# Substitutions in a nanobody against a Bacillales S9 peptidase

A tryptophan sits among leucine, phenylalanine and valine side chains on a largely helical face of the target, a Bacillales protein containing a peptidase S9 prolyl oligopeptidase catalytic domain. The binder, a 125-residue nanobody, meets this face with its three CDR loops and part of its framework. Every structure here, and every gain, loss or tie, is computed rather than measured.

Target sequence: MIIVEHDCIESIPVLHVVKQSLFSEKLPLVFFVHGFTSTKEQNLNYAYLMAQKGFRVLLPEALHHGERNNGMNEKELSFHFWDIVLNTIGDLNVIKNHYAKKEMIDSENIGVSGTSMGGIVTLGALTQFDWISAAVSLMGNPNYEQFAQWQLEIIKKQGLQLPLSEDKLNHFMSVLRQYDLSLQPEKLNGRPLLFWHGKQDSVVPFSYAYQFYESLKPQYDQDKWSFIVDEKAGHKVSLEGVNATVEWFEKHLQTVE

Starting nanobody: EVQLVESGGGVVQPGRSLRLSCAASGFTYSSGYMHWVRQAPGKGLEWIGNIRAGLAANYNPSLKSLVTISRDDSTNTLYLQMNSLRAEDTAIYYCARSDILSLRTLFDPELFQYWGKGTLVTVSS

Predicted complex (target, then binder):
Amino acid sequence: MIIVEHDCIESIPVLHVVKQSLFSEKLPLVFFVHGFTSTKEQNLNYAYLMAQKGFRVLLPEALHHGERNNGMNEKELSFHFWDIVLNTIGDLNVIKNHYAKKEMIDSENIGVSGTSMGGIVTLGALTQFDWISAAVSLMGNPNYEQFAQWQLEIIKKQGLQLPLSEDKLNHFMSVLRQYDLSLQPEKLNGRPLLFWHGKQDSVVPFSYAYQFYESLKPQYDQDKWSFIVDEKAGHKVSLEGVNATVEWFEKHLQTVE
Amino acid sequence: EVQLVESGGGVVQPGRSLRLSCAASGFTYSSGYMHWVRQAPGKGLEWIGNIRAGLAANYNPSLKSLVTISRDDSTNTLYLQMNSLRAEDTAIYYCARSDILSLRTLFDPELFQYWGKGTLVTVSS
């Protein structure tokens, strides 16, 4: 029987998904981070499938989303996009340490994954945390600085003004660069990483992740470096992407059962 | 109640180093962001950098080569190491805290929720 428990760790709401018979065990851990404007509940399909394989699965709520929503509309929320990403990266470490103190995780076998914004969070987390053993990015983008610049060009083309001076914008970009995996690919340290992306994606452009993947492919262990392309998909993960996520963690995280 | 108490300020000769401390207490959550901010005479507030437990520090790019921020979680103490001090580094140095990172508030530090009283650093021969 798979159970879903609601936890709150330092004001971070988390769904905790695990086989009831394994609840007290030290298990391999998988994080799954939801997308922009979504909630932690929307990815219970991933969590159910992974918990059936013997993983402890944690679904954190991103800043300003779901139970952390402070009444922002989507336009207001979008001005906080990078705040949400950076805070959610830090939240993963708080949550991981909480369950480690409870002796519920196998600290050598921790996966991080996410969809859309959650994929972006996953790729930034790889620059910060050596405790991540394997990762899956679904429709993510490792190029934080370039993606932020692309977002600004879209705002300018729509005739809108930024609320930031040029000096403040440069400062903002300097903070993003510290989490930009494309500028620090050595931070990967050969760890297993799977990308999934639809080629027709107009929300998070396919080319950023794909070009990053191709640039490192010659020097990466091919067993640990994979990109699944869906030629027809836009900004929605296919069943293939869901199954590949589960299979990736089964392959690269060692279970104790 | 949140309390932030800076120490280690004083008069220092140009070219020397100085380490500032901030003793912090009274939070519900230990995982927030701690910031260093300074104000030179007649100038606005300048964000120096911040740190969250378990993450690398973030720095104002113009100051990155001059300062190091560190944190001792066992004593809940924040440090600012400043090297090769110059007369223009004369300022009141403040410790501040936020529960979340807001990139907007890094540019307008007066928006941080919690502040220390500051410690004066004077770089003078």

Residues are numbered sequentially along each chain, not by an antibody scheme. Each variant is made from, and compared with, the best design so far.

1. Binder Y33, in CDR1, only grazes target L86 and N87. Is the Y33→W variant a weaker or stronger partner for the target? Prediction: much stronger, and the substitution is carried forward. W33 hydrogen-bonds to target N87, while the backbones of binder A56 and A57 gain bonds to target Q128 and Q178. The indole probably offers a better-placed donor than the tyrosine does, and may help seat CDR2.

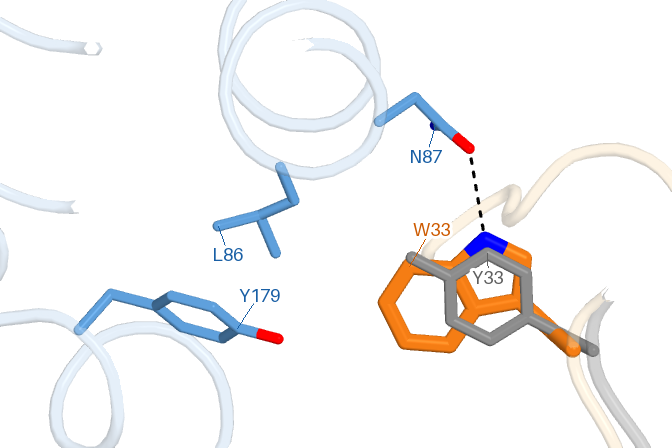
Y33→W beside target L86, N87 and Y179, with the old side chain gray, the new one orange and target residues blue. Dashes in these pictures mark polar contacts in a single prediction; the discussion ignores those that don't recur across predictions.

2. Binder L103, in CDR3, nestles among target W82, L86, F172 and V175, its backbone hydrogen-bonded to D83. Does L103→K affect binding? Prediction: it seems to, and binding weakens, so leucine stays. The lysine gives up all those contacts for a salt bridge with target E76. A charge is costly to bury, and the bridge apparently cannot repay leaving the hydrophobic pocket.

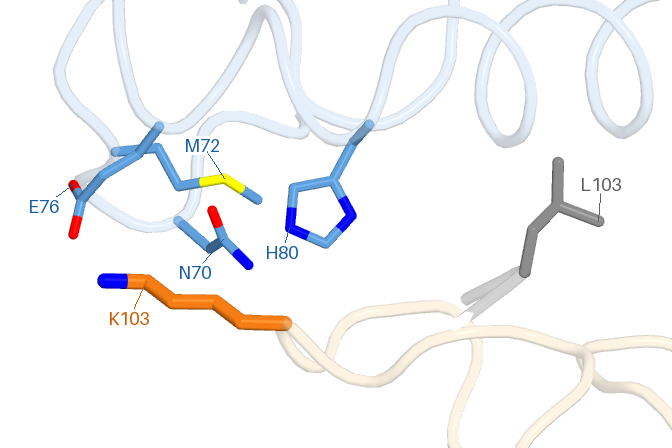
L103→K near target M72, E76 and H80, with the old binder overlaid on the new pose.

3. Binder R104, in CDR3, hydrogen-bonds to target H80. True or false: R104→Y would cost some binding? Prediction: true, and arginine stays. The tyrosine bonds to the backbone of target F79 and lies against F79, P163, L164 and F172, but the H80 bond goes and binder F107 loses target L164. The added contacts seem not to replace what arginine supplies.

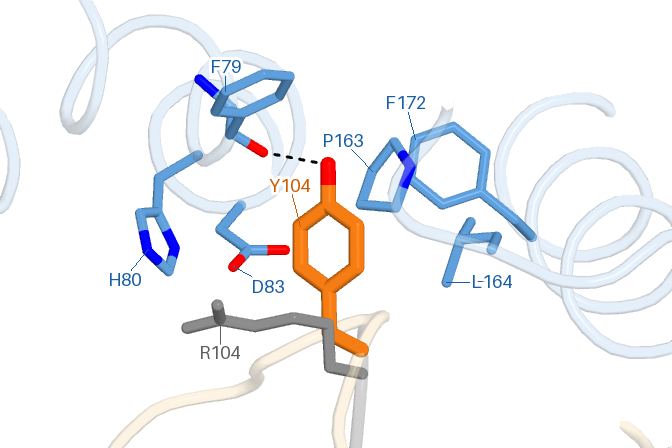
R104→Y with target F79, H80, P163, L164 and F172.

4. In the binder's CDR1, S30 brushes target E10, while S31 hydrogen-bonds to E10 and touches V94. In its CDR2, N58 rests on target V175. Do S30→R, S31→T and N58→P together make a weaker or stronger partner? Prediction: much weaker, and none is kept. The local contacts largely survive, but binder A57 loses its backbone bond to target Q178. Proline may distort CDR2, though no substitution can be singled out.

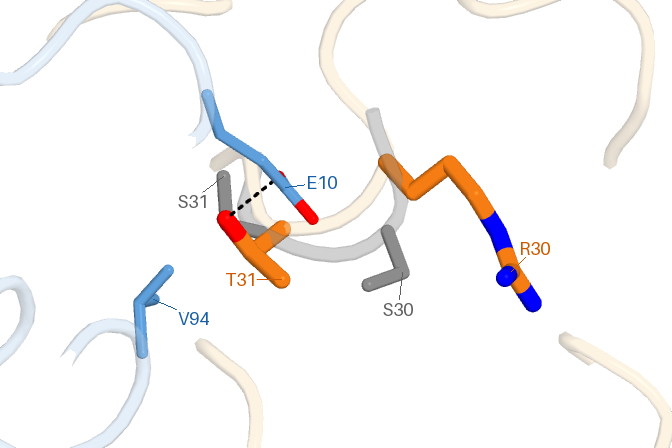
S30→R and S31→T with target E10 and V94.

5. Does R104→N, replacing the binder arginine that bonds to target H80, affect binding? Prediction: it seems to, and binding weakens, so the variant is dropped. Asparagine only skims target P163 and L164, and binder F107 again loses L164. The short, neutral side chain probably lacks arginine's reach or charge.

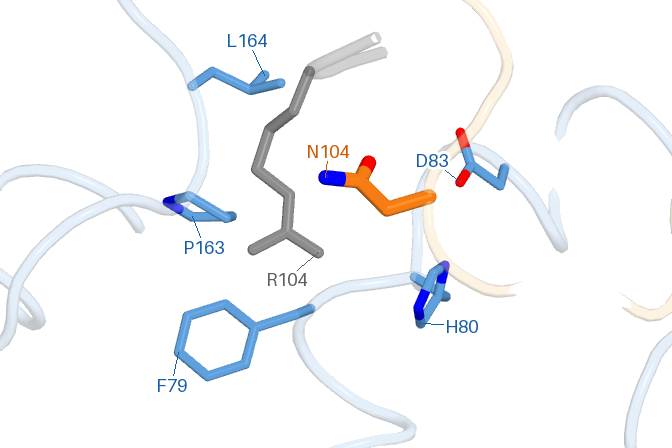
R104→N near target H80, P163 and L164, with the old binder overlaid on the new pose.

6. Binder I100, in CDR3, leans on target L63. True or false: I100→W would cost some binding? Prediction: true, a great deal, so isoleucine stays. The tryptophan reaches target L63 and H64, but binder L103 loses contact with target L86. The bulky ring may nudge CDR3 out of its best fit.

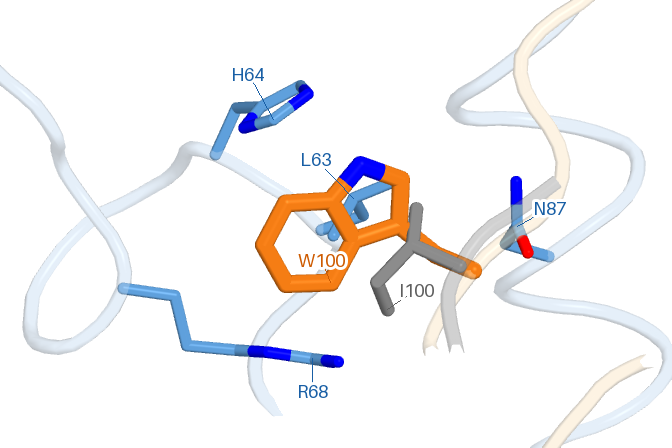
I100→W with target L63, H64, R68 and N87.

7. Binder Y29, in CDR1, lies against target E10. Is the Y29→T variant a weaker or stronger partner? Prediction: weaker, it appears, and it is set aside. Threonine just reaches target S11 and the pose shifts. Binder S31 loses its bond to E10, and binder L55 loses target F129. The aromatic ring may help hold CDR1 in shape.

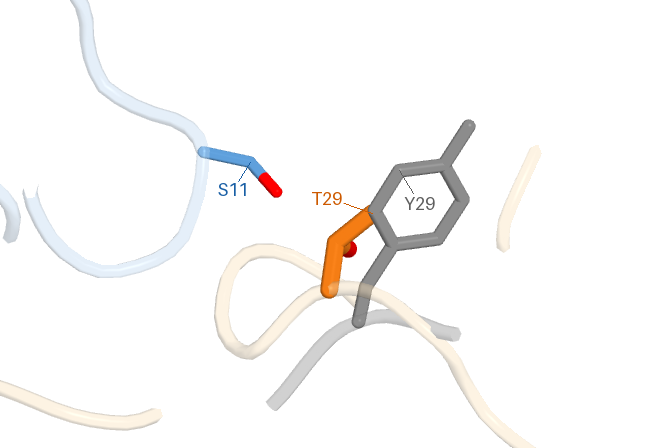
Y29→T near target S11, with the old binder overlaid on the new pose.

8. Binder Y29 and I100 contact target E10 and L63 respectively, while L106 in CDR3 grazes target V175. Do Y29→A, I100→N and L106→T together affect binding? Prediction: they seem to, and binding weakens, so none is kept. None of the new residues holds a steady target contact, and the pose shifts. Losing nonpolar bulk is a plausible cause, but the individual effects cannot be separated.

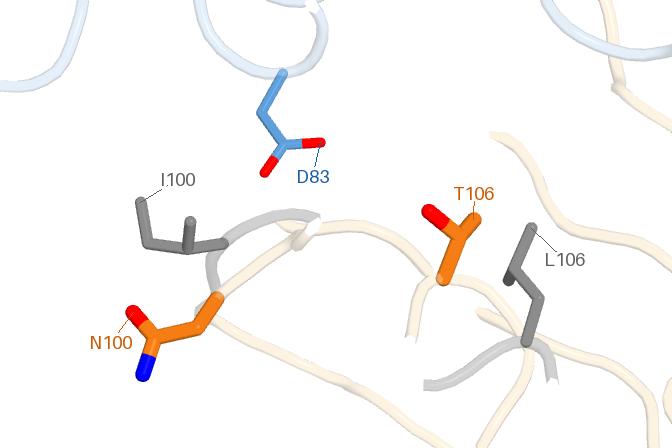
I100→N and L106→T with target D83, the old binder overlaid on the new pose.

9. Binder F112, in CDR3, has no lasting contact with the target. True or false: F112→L would cost some binding? Prediction: false; it gains binding and is carried forward. Leucine makes no steady contact either, yet binder S30 gains hydrogen bonds to target E10, and binder Y29 now meets target S11. The effect is presumably indirect, perhaps through how the loops settle together.

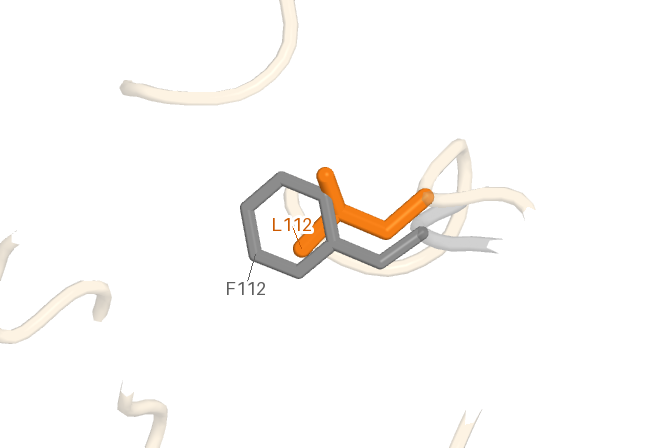
F112→L, with no target residue close enough to draw.

10. Binder Y29 touches target E10 and S11, Y59 in CDR2 brushes target S174, and E110 in CDR3 has no steady contact. Do Y29→F, Y59→K and E110→S make a weaker or stronger partner? Prediction: stronger, it appears, and all three are kept. F29 and S110 make no steady contact, and K59 still only brushes S174. Target E10 trades hydrogen bonds with binder S30 and the S31 backbone for bonding with binder T28. These contacts do not clearly explain the gain or assign it to one substitution.

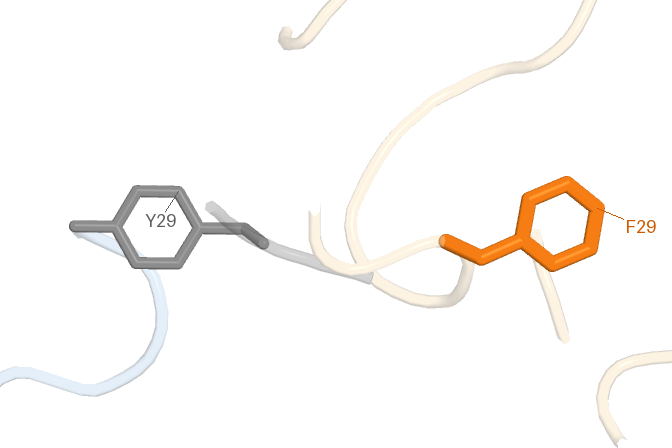
Y29→F, with the old binder overlaid on the new pose and no target residue close enough to draw.

11. Binder L103 occupies the pocket of target W82, L86, F172 and V175. Does L103→Y affect binding? Prediction: it seems to, and binding weakens sharply, so leucine stays. Tyrosine keeps those contacts and the backbone bond to target D83, and now presses on D83 too, while binder L106 loses target V175. As with lysine, the pocket seems to prefer something compact and wholly nonpolar.

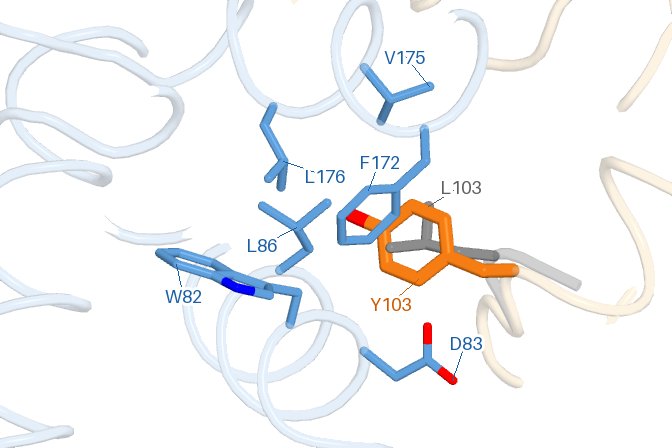
L103→Y among target W82, D83, L86, F172 and V175.

12. Binder L55, in CDR2, sits against target G90, Q128, F129 and Y179. True or false: L55→D would cost some binding? Prediction: true, and the loss is large, so the variant is dropped. Aspartate hydrogen-bonds to Y179 but surrenders the packing, and binder L103 loses target L86. Stripping water from a carboxylate beside aromatic rings probably costs more than the bond returns.

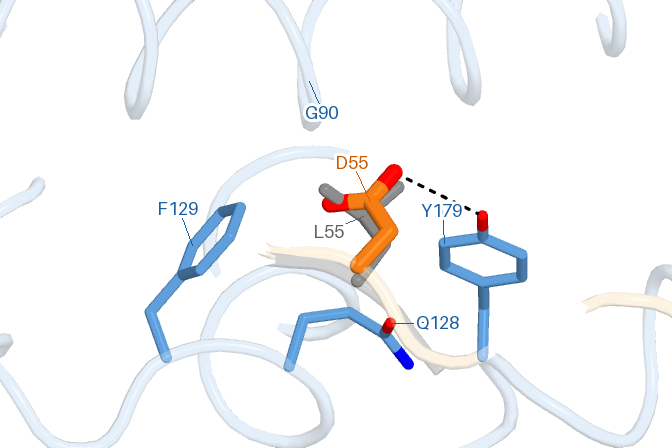
L55→D with target G90, Q128, F129 and Y179.

13. Binder A56, in CDR2, hydrogen-bonds through its backbone to target Q128. Is the A56→S variant a weaker or stronger partner? Prediction: apparently neither, and alanine stays. Serine keeps that bond and adds a side-chain bond to Q128, which may merely replace bonding to water.

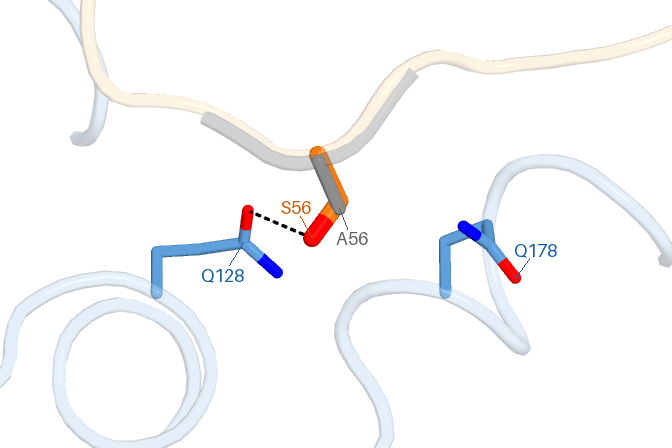
A56→S with target Q128 and Q178.

14. Binder F107, in CDR3, rests on target L164, K168 and F172. Does F107→Y affect binding? Prediction: it doesn't appear to, and phenylalanine stays. Tyrosine keeps L164 and K168 but loses F172. This spot seems open enough to accept a hydroxyl.

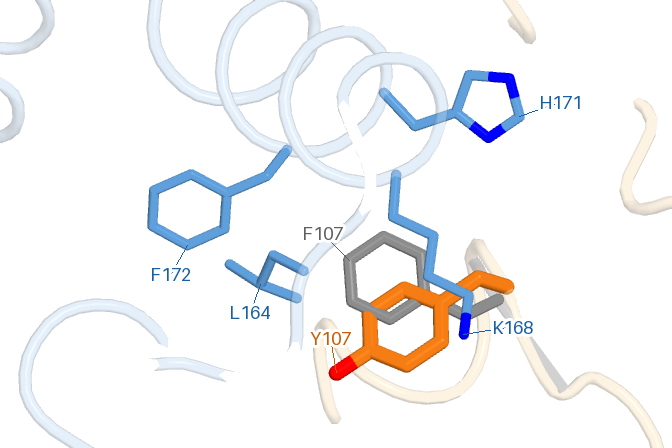
F107→Y with target L164, K168, H171 and F172.

15. Binder R104 now only grazes target H80. True or false: R104→L would cost some binding? Prediction: true, and much is lost, so arginine stays. Leucine finds no steady contact, and binder L106 loses target V175. The contacts hardly explain so large a drop. Since tyrosine and asparagine also fall short, the positive charge may matter, perhaps because target D83 is nearby.

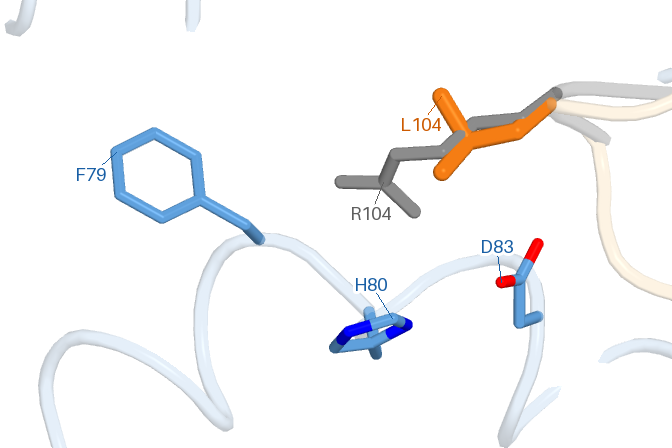
R104→L with target F79, H80 and D83.

The best design overall carries Y29→F, Y33→W, Y59→K, E110→S and F112→L. Its interface is confidently modelled, and it is predicted to bind far better than the start.

Final nanobody: EVQLVESGGGVVQPGRSLRLSCAASGFTFSSGWMHWVRQAPGKGLEWIGNIRAGLAANKNPSLKSLVTISRDDSTNTLYLQMNSLRAEDTAIYYCARSDILSLRTLFDPSLLQYWGKGTLVTVSS

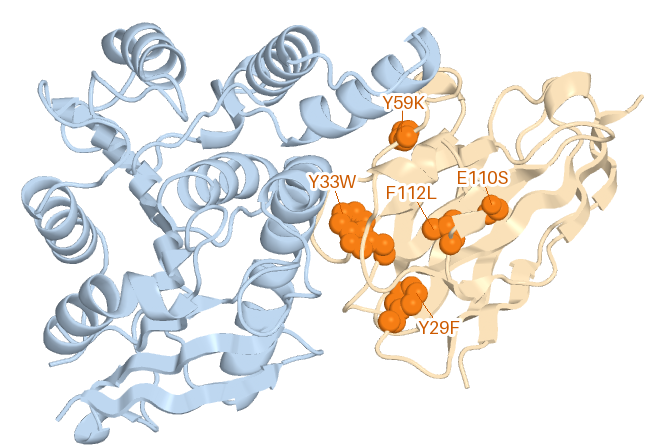
The whole final complex, with the target pale blue, the binder pale orange and side chains that differ from the start as orange spheres.

What does this target want from a binder? The predictions favor compact nonpolar side chains on its hydrophobic patches: binder L103 among target W82, L86, F172 and V175, binder L55 against target F129 and Y179, and binder I100 on target L63. Polar contacts surround them. Binder W33 bonds to target N87, binder R52 forms a salt bridge with target D91, and the CDR2 backbone bonds to target N93, Q128 and Q178.

Elsewhere on the binder, the predictions favor arginine at 104, leucine over phenylalanine at 112 and probably an aromatic ring at 29. Position 56 accepts alanine or serine, and 107 accepts phenylalanine or tyrosine. The predictions argue against lysine at 103, aspartate at 55, large rings at 100 or 103, neutral replacements at 104, and the combination of S30→R, S31→T and N58→P.